Biochemist: What is the target, and where does the nanobody sit?

Structural biologist: It is a DUF3606 domain-containing protein from Ignavibacteriota, possibly just one domain of it. The site is mostly helical, with a short loop and a mix of hydrophobic and charged residues. All structures and outcomes here are predictions; none of these binders has been made or assayed.

Biochemist: The target sequence is: MRVRSESVDMRRYPFRGIYTEVAKEEGVTPEAIRQAVKYGNPRILEKVAGKIEERRAKVRRYNDAVA

The starting nanobody, numbered sequentially along its chain, is: QVQLVESGGGLVQAGGSLRLSCAASGSTSSIRFTGWYRQAPGKERELVAAIFSRGGITYYADSVKGRFTISRDNAKNTVYLQMNSLKPEDTAVYYCAAHDGSDDYNYWGQGTQVTVSS

Computed backbone of the complex, before any changes:
């Protein structure tokens, strides 16, 4: 089964859980991460973008393996 | 050093569209991401959308998903915010900001007013 990752929805596969991951790394709650993103904290935004990229790469490797 | 200039703001009726432009000059090859922020009177400035150099990654605030689209023209060093289906709640000064890979530094534009009448 191929998985599409063209749009980013942080509530759905493959991106679900990214805020929780970042929160664990930062020692804060996921809500604190959501607020940091909402207000545009650049360090947190860059970290979240990195997680998004990692999840897209995993999906791409899965799709290539089943092709 | 990066300088940012916003344009494209104005008065529009609800349901209408506007396209904001953020033209960057200076050391633009170092920009890691560009974001559009907005601030309405009496409210905190909030991130509306961001576009990252890596992987074409974009971010949208929940309040604008499906209505706004951020894009980049690398040849012109310009980031756009296409705003469709505008609502009075979208009324704000819109700022673009760019992050160049240094920790907490952002470069900010001067802001452009968007006013959506009902």

How do they meet?

Structural biologist: The binder's CDR loops cover the target from Pro42 to Arg56, with binder Arg54 forming salt bridges to target Glu46 and Glu53. Framework residues Tyr37 and Leu47 hydrogen-bond to the target backbone at Gly40 and Lys38, respectively.

Biochemist: What does F52I do in the binder's CDR2?

Structural biologist: Phe52 rests against target Leu45 and Ala49. The variant ranks worse than the start and has no reliable pose. Branched isoleucine may be a poor substitute for the flat ring.

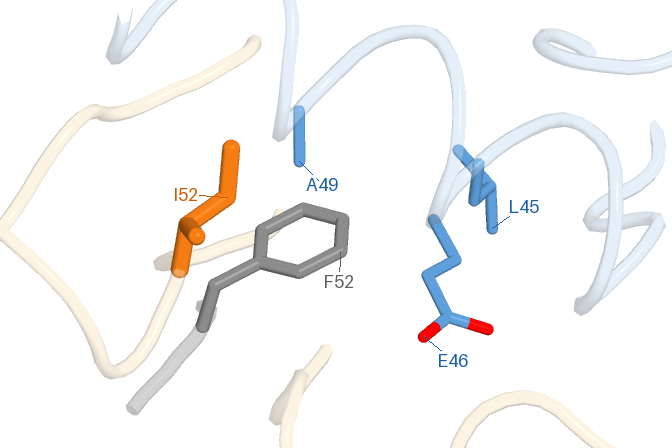
F52I near target Leu45, Glu46 and Ala49, with the old side chain gray, the new one orange and target residues blue. In every panel, a dashed line is a polar contact in that particular model; the description keeps to bonds found in a majority of the models.

Biochemist: And F52L?

Structural biologist: Replacing the same ring over target Leu45 and Ala49 with leucine also ranks worse. The pose is uncertain, but hydrophobicity alone seems insufficient here.

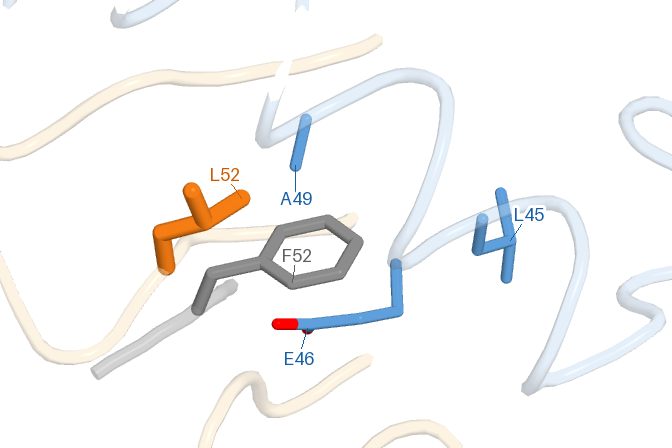
F52L beside target Leu45, Glu46 and Ala49.

Biochemist: What about Y59N, also in CDR2?

Structural biologist: Tyr59 leans on target Val37. The ranking is about level, so the start remains the running best. Asparagine only grazes target Tyr19 and Val37, suggesting that the tyrosine ring adds little.

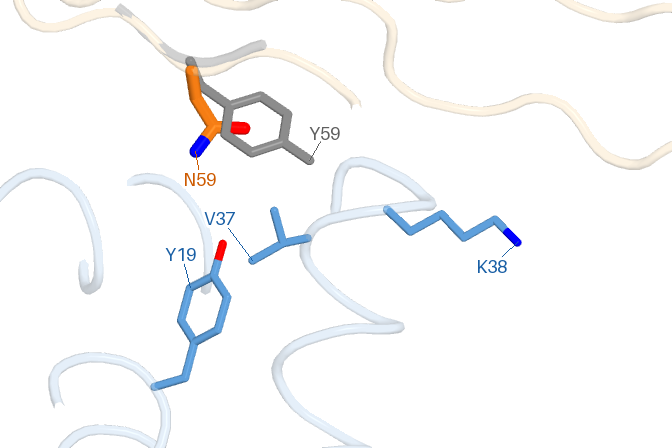
Y59N with target Tyr19, Val37 and Lys38.

Biochemist: How does F33W fare in CDR1?

Structural biologist: Phe33 covers target Pro42 and Leu45. With tryptophan, the modelled interface deteriorates. No dependable pose emerges, so crowding by the larger ring is only a guess.

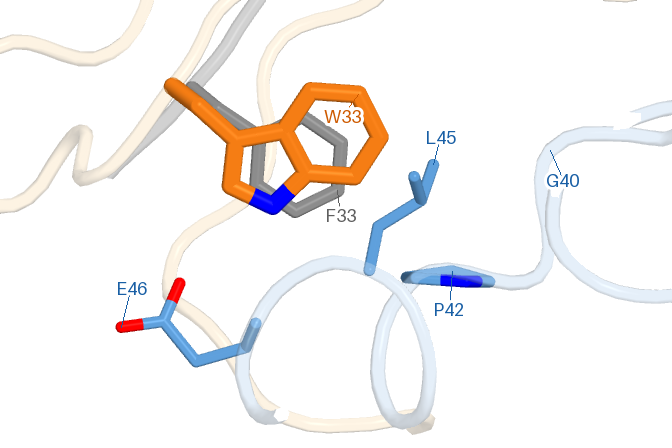
F33W with target Gly40, Pro42, Leu45 and Glu46.

Biochemist: What happens with Y59L?

Structural biologist: This removes the tyrosine lying against target Val37. The variant ranks far better and becomes the running best. Leu59 lightly touches target Val8, Leu45, Val48 and Ile52. A compact nonpolar side chain plausibly suits that hydrophobic patch, though such light contacts do not fully explain so large a gain.

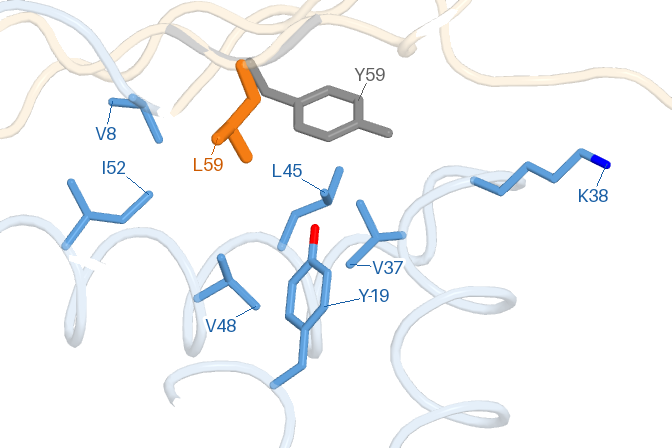
Y59L amid target residues including Val8, Val37, Leu45, Val48 and Ile52.

Biochemist: With Leu59 in place, what does F52I do?

Structural biologist: Phe52 still sits on target Leu45 and Ala49, and the modelled interface deteriorates sharply without it. Isoleucine keeps only Ala49, while binder Arg54 loses its bridge to target Glu46 and its packing against Ala49 and Gly50. The ring may both reach Leu45 and support the neighbouring arginine.

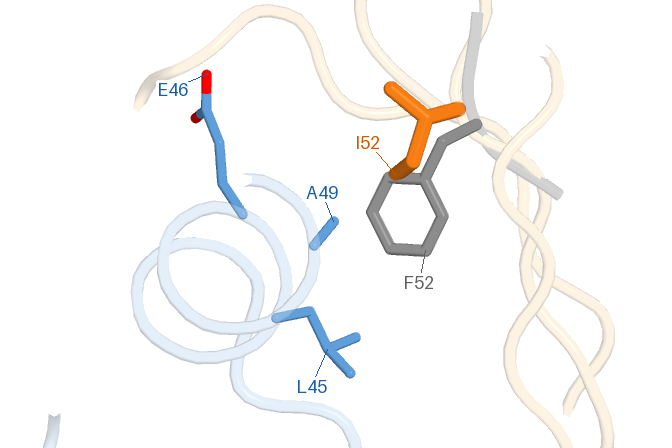
F52I near target Leu45, Glu46 and Ala49.

Biochemist: And D103T, in CDR3?

Structural biologist: Asp103 has no lasting contact with the target. The ranking hardly moves, and the change is not kept. Threonine finds no partner either. Binder Arg54 loses its contacts with target Glu46 and Gly50 here too, so losing that salt bridge need not be costly.

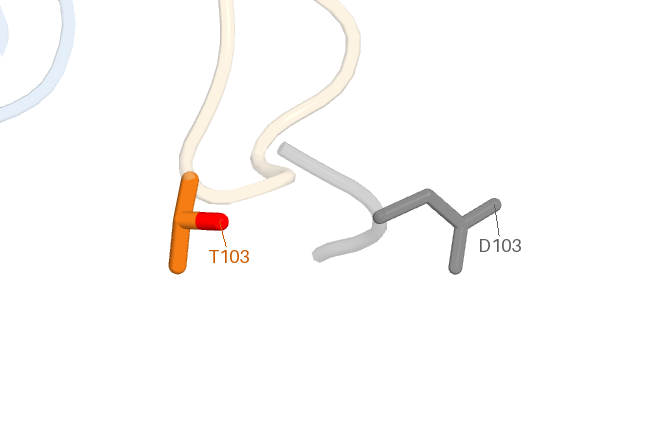
D103T, with the old binder overlaid on the new pose and no target residue close enough to draw.

Biochemist: What about H99L in that loop?

Structural biologist: His99 lies against target Pro42. This variant ranks far worse. Leucine still meets Pro42, so the contacts do not explain the drop; histidine's flat shape or polarity may matter.

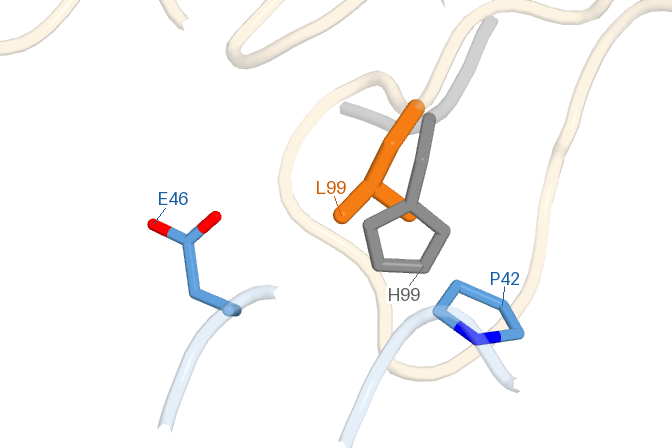
H99L with target Pro42 and Glu46.

Biochemist: How does F52H compare?

Structural biologist: Histidine replaces the phenyl ring on target Leu45 and Ala49, and the modelled interface deteriorates greatly. The binder cannot be placed with confidence. A smaller, more polar ring probably suits those nonpolar residues poorly.

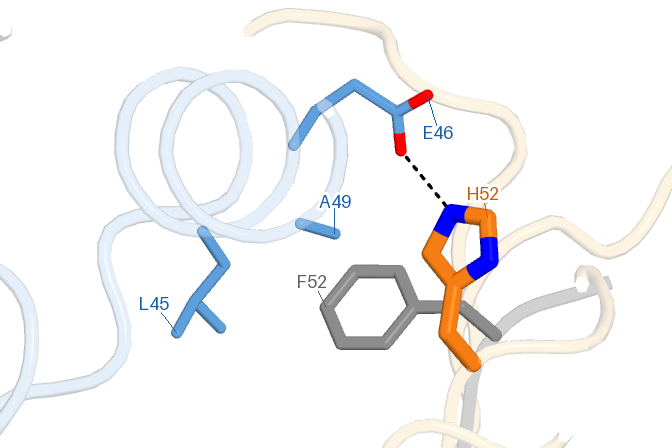
F52H beside target Leu45, Glu46 and Ala49.

Biochemist: What does N106W do in CDR3?

Structural biologist: Asn106 just brushes target Pro42. The variant ranks worse. Tryptophan does settle against Pro42, and binder Phe52 and Leu59 gain packing with target Glu46 and Val48, respectively, but binder Arg54 loses target Glu46 and Gly50. Accommodating the bulk may cost more than the added contact returns.

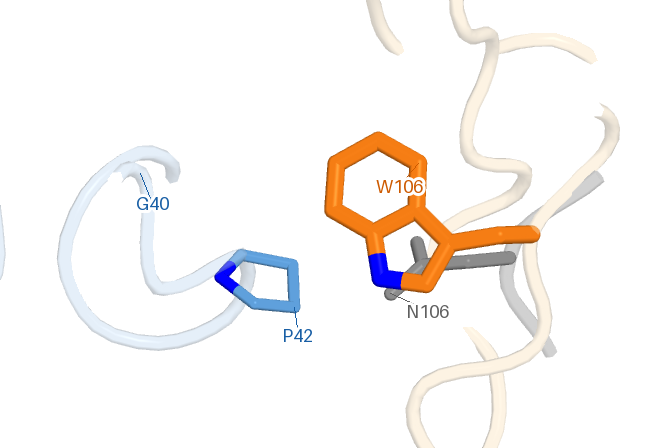
N106W with target Gly40 and Pro42.

Biochemist: And D103N?

Structural biologist: Asp103 still has no steady partner on the target. The modelled interface improves, making this the running best, with Leu59 retained. Asn103 hydrogen-bonds to the backbone of target Arg43, and the binder's own Glu46 gains packing against target Tyr39. The amide may offer a bonding geometry that aspartate and threonine lack. Removing the charge seems insufficient, since threonine does that too.

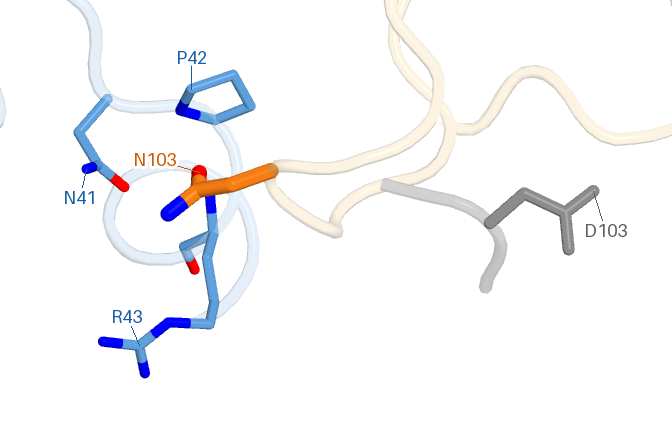
D103N near target Asn41, Pro42 and Arg43, with the old binder overlaid on the new pose.

Biochemist: From there, what does F33L do?

Structural biologist: Phe33 contacts target Pro42 and Leu45. Leucine ranks far worse, although it touches both and target Glu46 as well. Elsewhere, binder Leu47 gains target Gly40, but binder Glu46 loses target Tyr39, and binder Arg54 loses target Glu46 and Ala49. The phenyl ring's shape may help seat the wider interface.

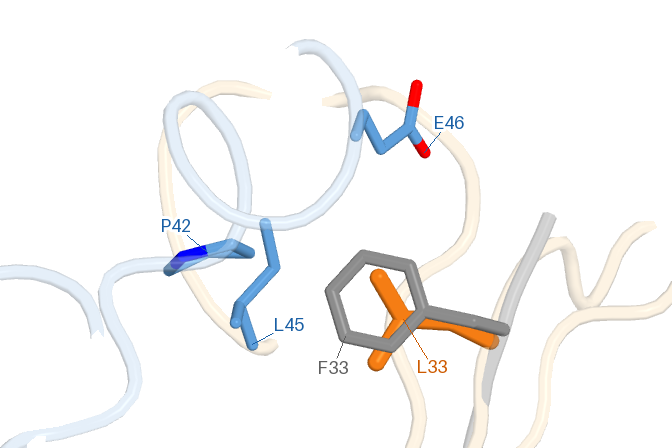
F33L with target Pro42, Leu45 and Glu46.

Biochemist: What about G101A in CDR3?

Structural biologist: Gly101 skims target Pro42, Arg43 and Glu46. Adding a methyl group makes the modelled interface deteriorate. Alanine holds no steady contact. Binder Phe33 and Phe52 pick up target Glu46, while binder Glu44 loses target Tyr39 and binder Arg54 loses target Glu46 and Ala49. Glycine may permit a loop shape that a side chain disturbs.

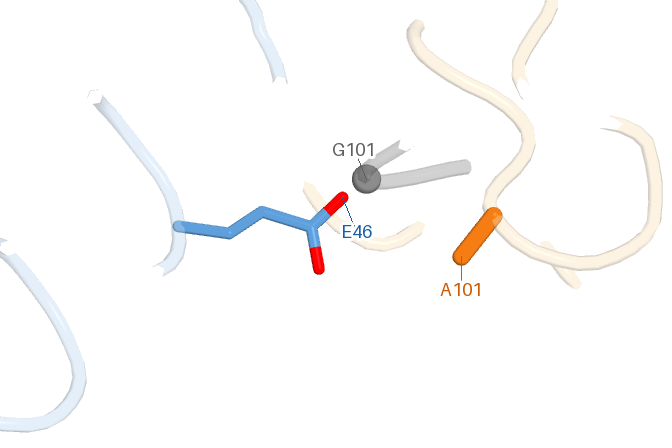
G101A near target Glu46, with the old binder overlaid on the new pose.

Biochemist: And F33A?

Structural biologist: This strips away the ring covering target Pro42 and Leu45, and the variant ranks far worse. Alanine makes no lasting contact, probably because it is too short. Binder Asn103 also loses its hydrogen bond, and binder Glu46 leaves target Tyr39.

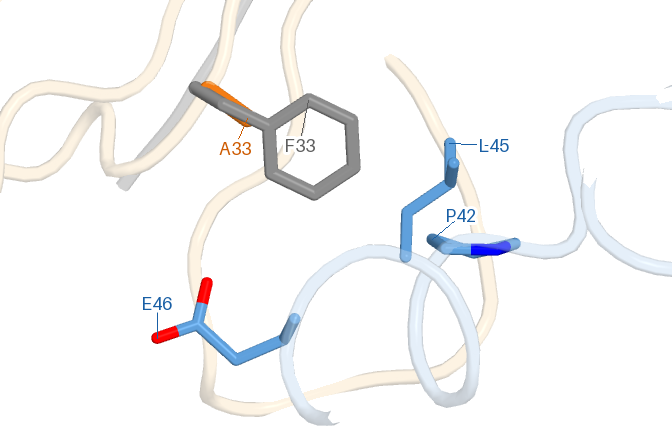
F33A with target Pro42, Leu45 and Glu46.

Biochemist: How does T58V fare in CDR2?

Structural biologist: Thr58 has only glancing contact with target Val8. The ranking is essentially unchanged, so threonine stays. Valine touches Val8 just as lightly, suggesting that the hydroxyl matters little.

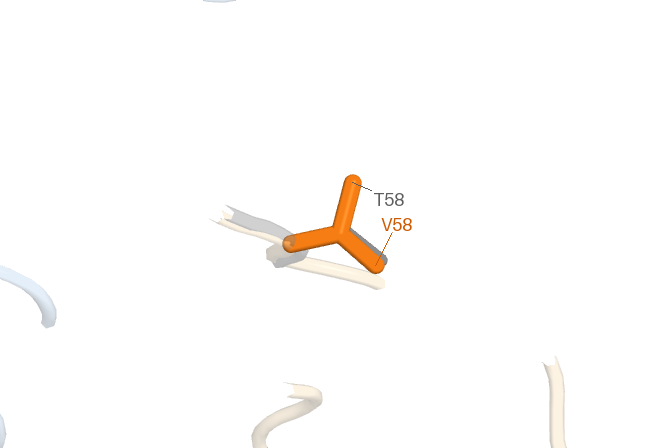
T58V, with no target residue close enough to draw.

Biochemist: What does F52I do with both Leu59 and Asn103 present?

Structural biologist: Phe52 again spans target Leu45 and Ala49. The variant ranks far worse, with isoleucine reaching only Ala49. Binder Ile57 gains target Arg56, but binder Glu46 loses target Tyr39, and binder Arg54 loses target Glu46 and Ala49. The retained changes apparently cannot make up for the ring.

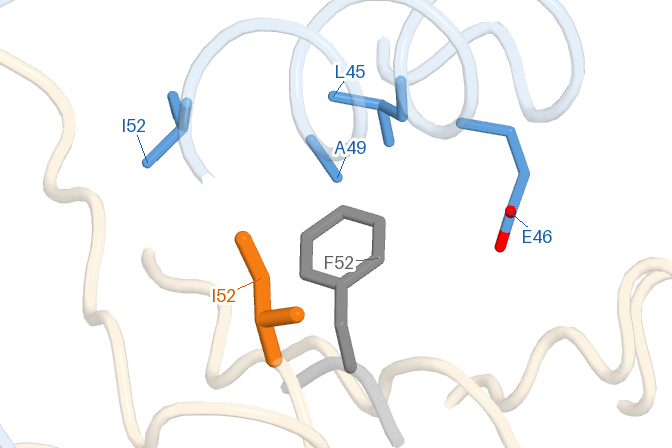
F52I with target Leu45, Glu46, Ala49 and Ile52.

Biochemist: And G101K?

Structural biologist: Gly101 lightly touches target Pro42, Arg43 and Glu46. The modelled interface deteriorates. Lysine finds no stable partner, even in that glutamate. Binder Phe33 gains target Glu46, but binder Arg54 loses target Glu46 and Gly50, and binder Asn103 loses its hydrogen bond. As with alanine, the loop may need glycine's small size or flexibility.

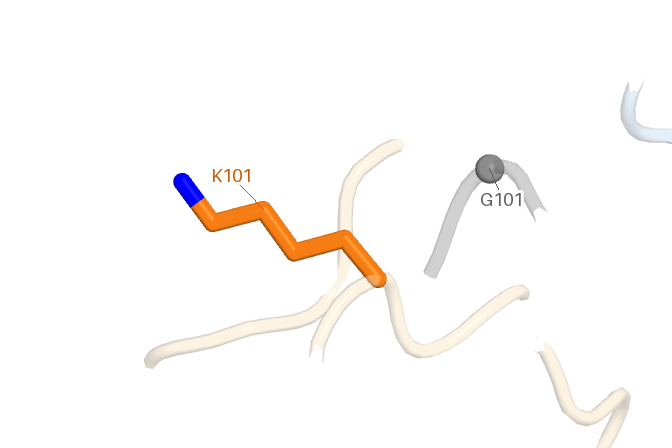
G101K, with the old binder overlaid on the new pose and no target residue close enough to draw.

Biochemist: Which design is best overall?

Structural biologist: The one carrying Y59L and D103N. It ranks far better than the start, and its interface is predicted with confidence. Its sequence is: QVQLVESGGGLVQAGGSLRLSCAASGSTSSIRFTGWYRQAPGKERELVAAIFSRGGITLYADSVKGRFTISRDNAKNTVYLQMNSLKPEDTAVYYCAAHDGSNDYNYWGQGTQVTVSS

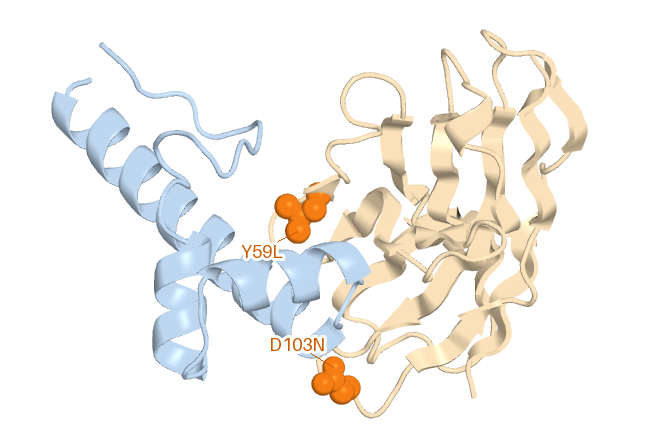
The final complex, with the target pale blue, the binder pale orange and the side chains changed by Y59L and D103N as orange spheres.

Biochemist: What does this target want from a binder?

Structural biologist: The predictions favor phenylalanine at binder positions 33 and 52, covering target Pro42, Leu45 and Ala49, with binder His99 also against Pro42. They favor leucine at binder position 59, beside the hydrophobic patch, and asparagine at 103, bonding to the backbone of target Arg43.

Around these, the model retains binder Arg54's salt bridges, Ile57's packing and the hydrogen bonds from Tyr37, Leu47 and Gly55, though no variant changes those residues.

The predictions disfavor smaller or larger replacements for binder Phe33, aliphatic or polar replacements for Phe52, leucine at 99, a side chain at Gly101 and tryptophan at 106. Shape appears to matter more on this surface than simply adding contacts.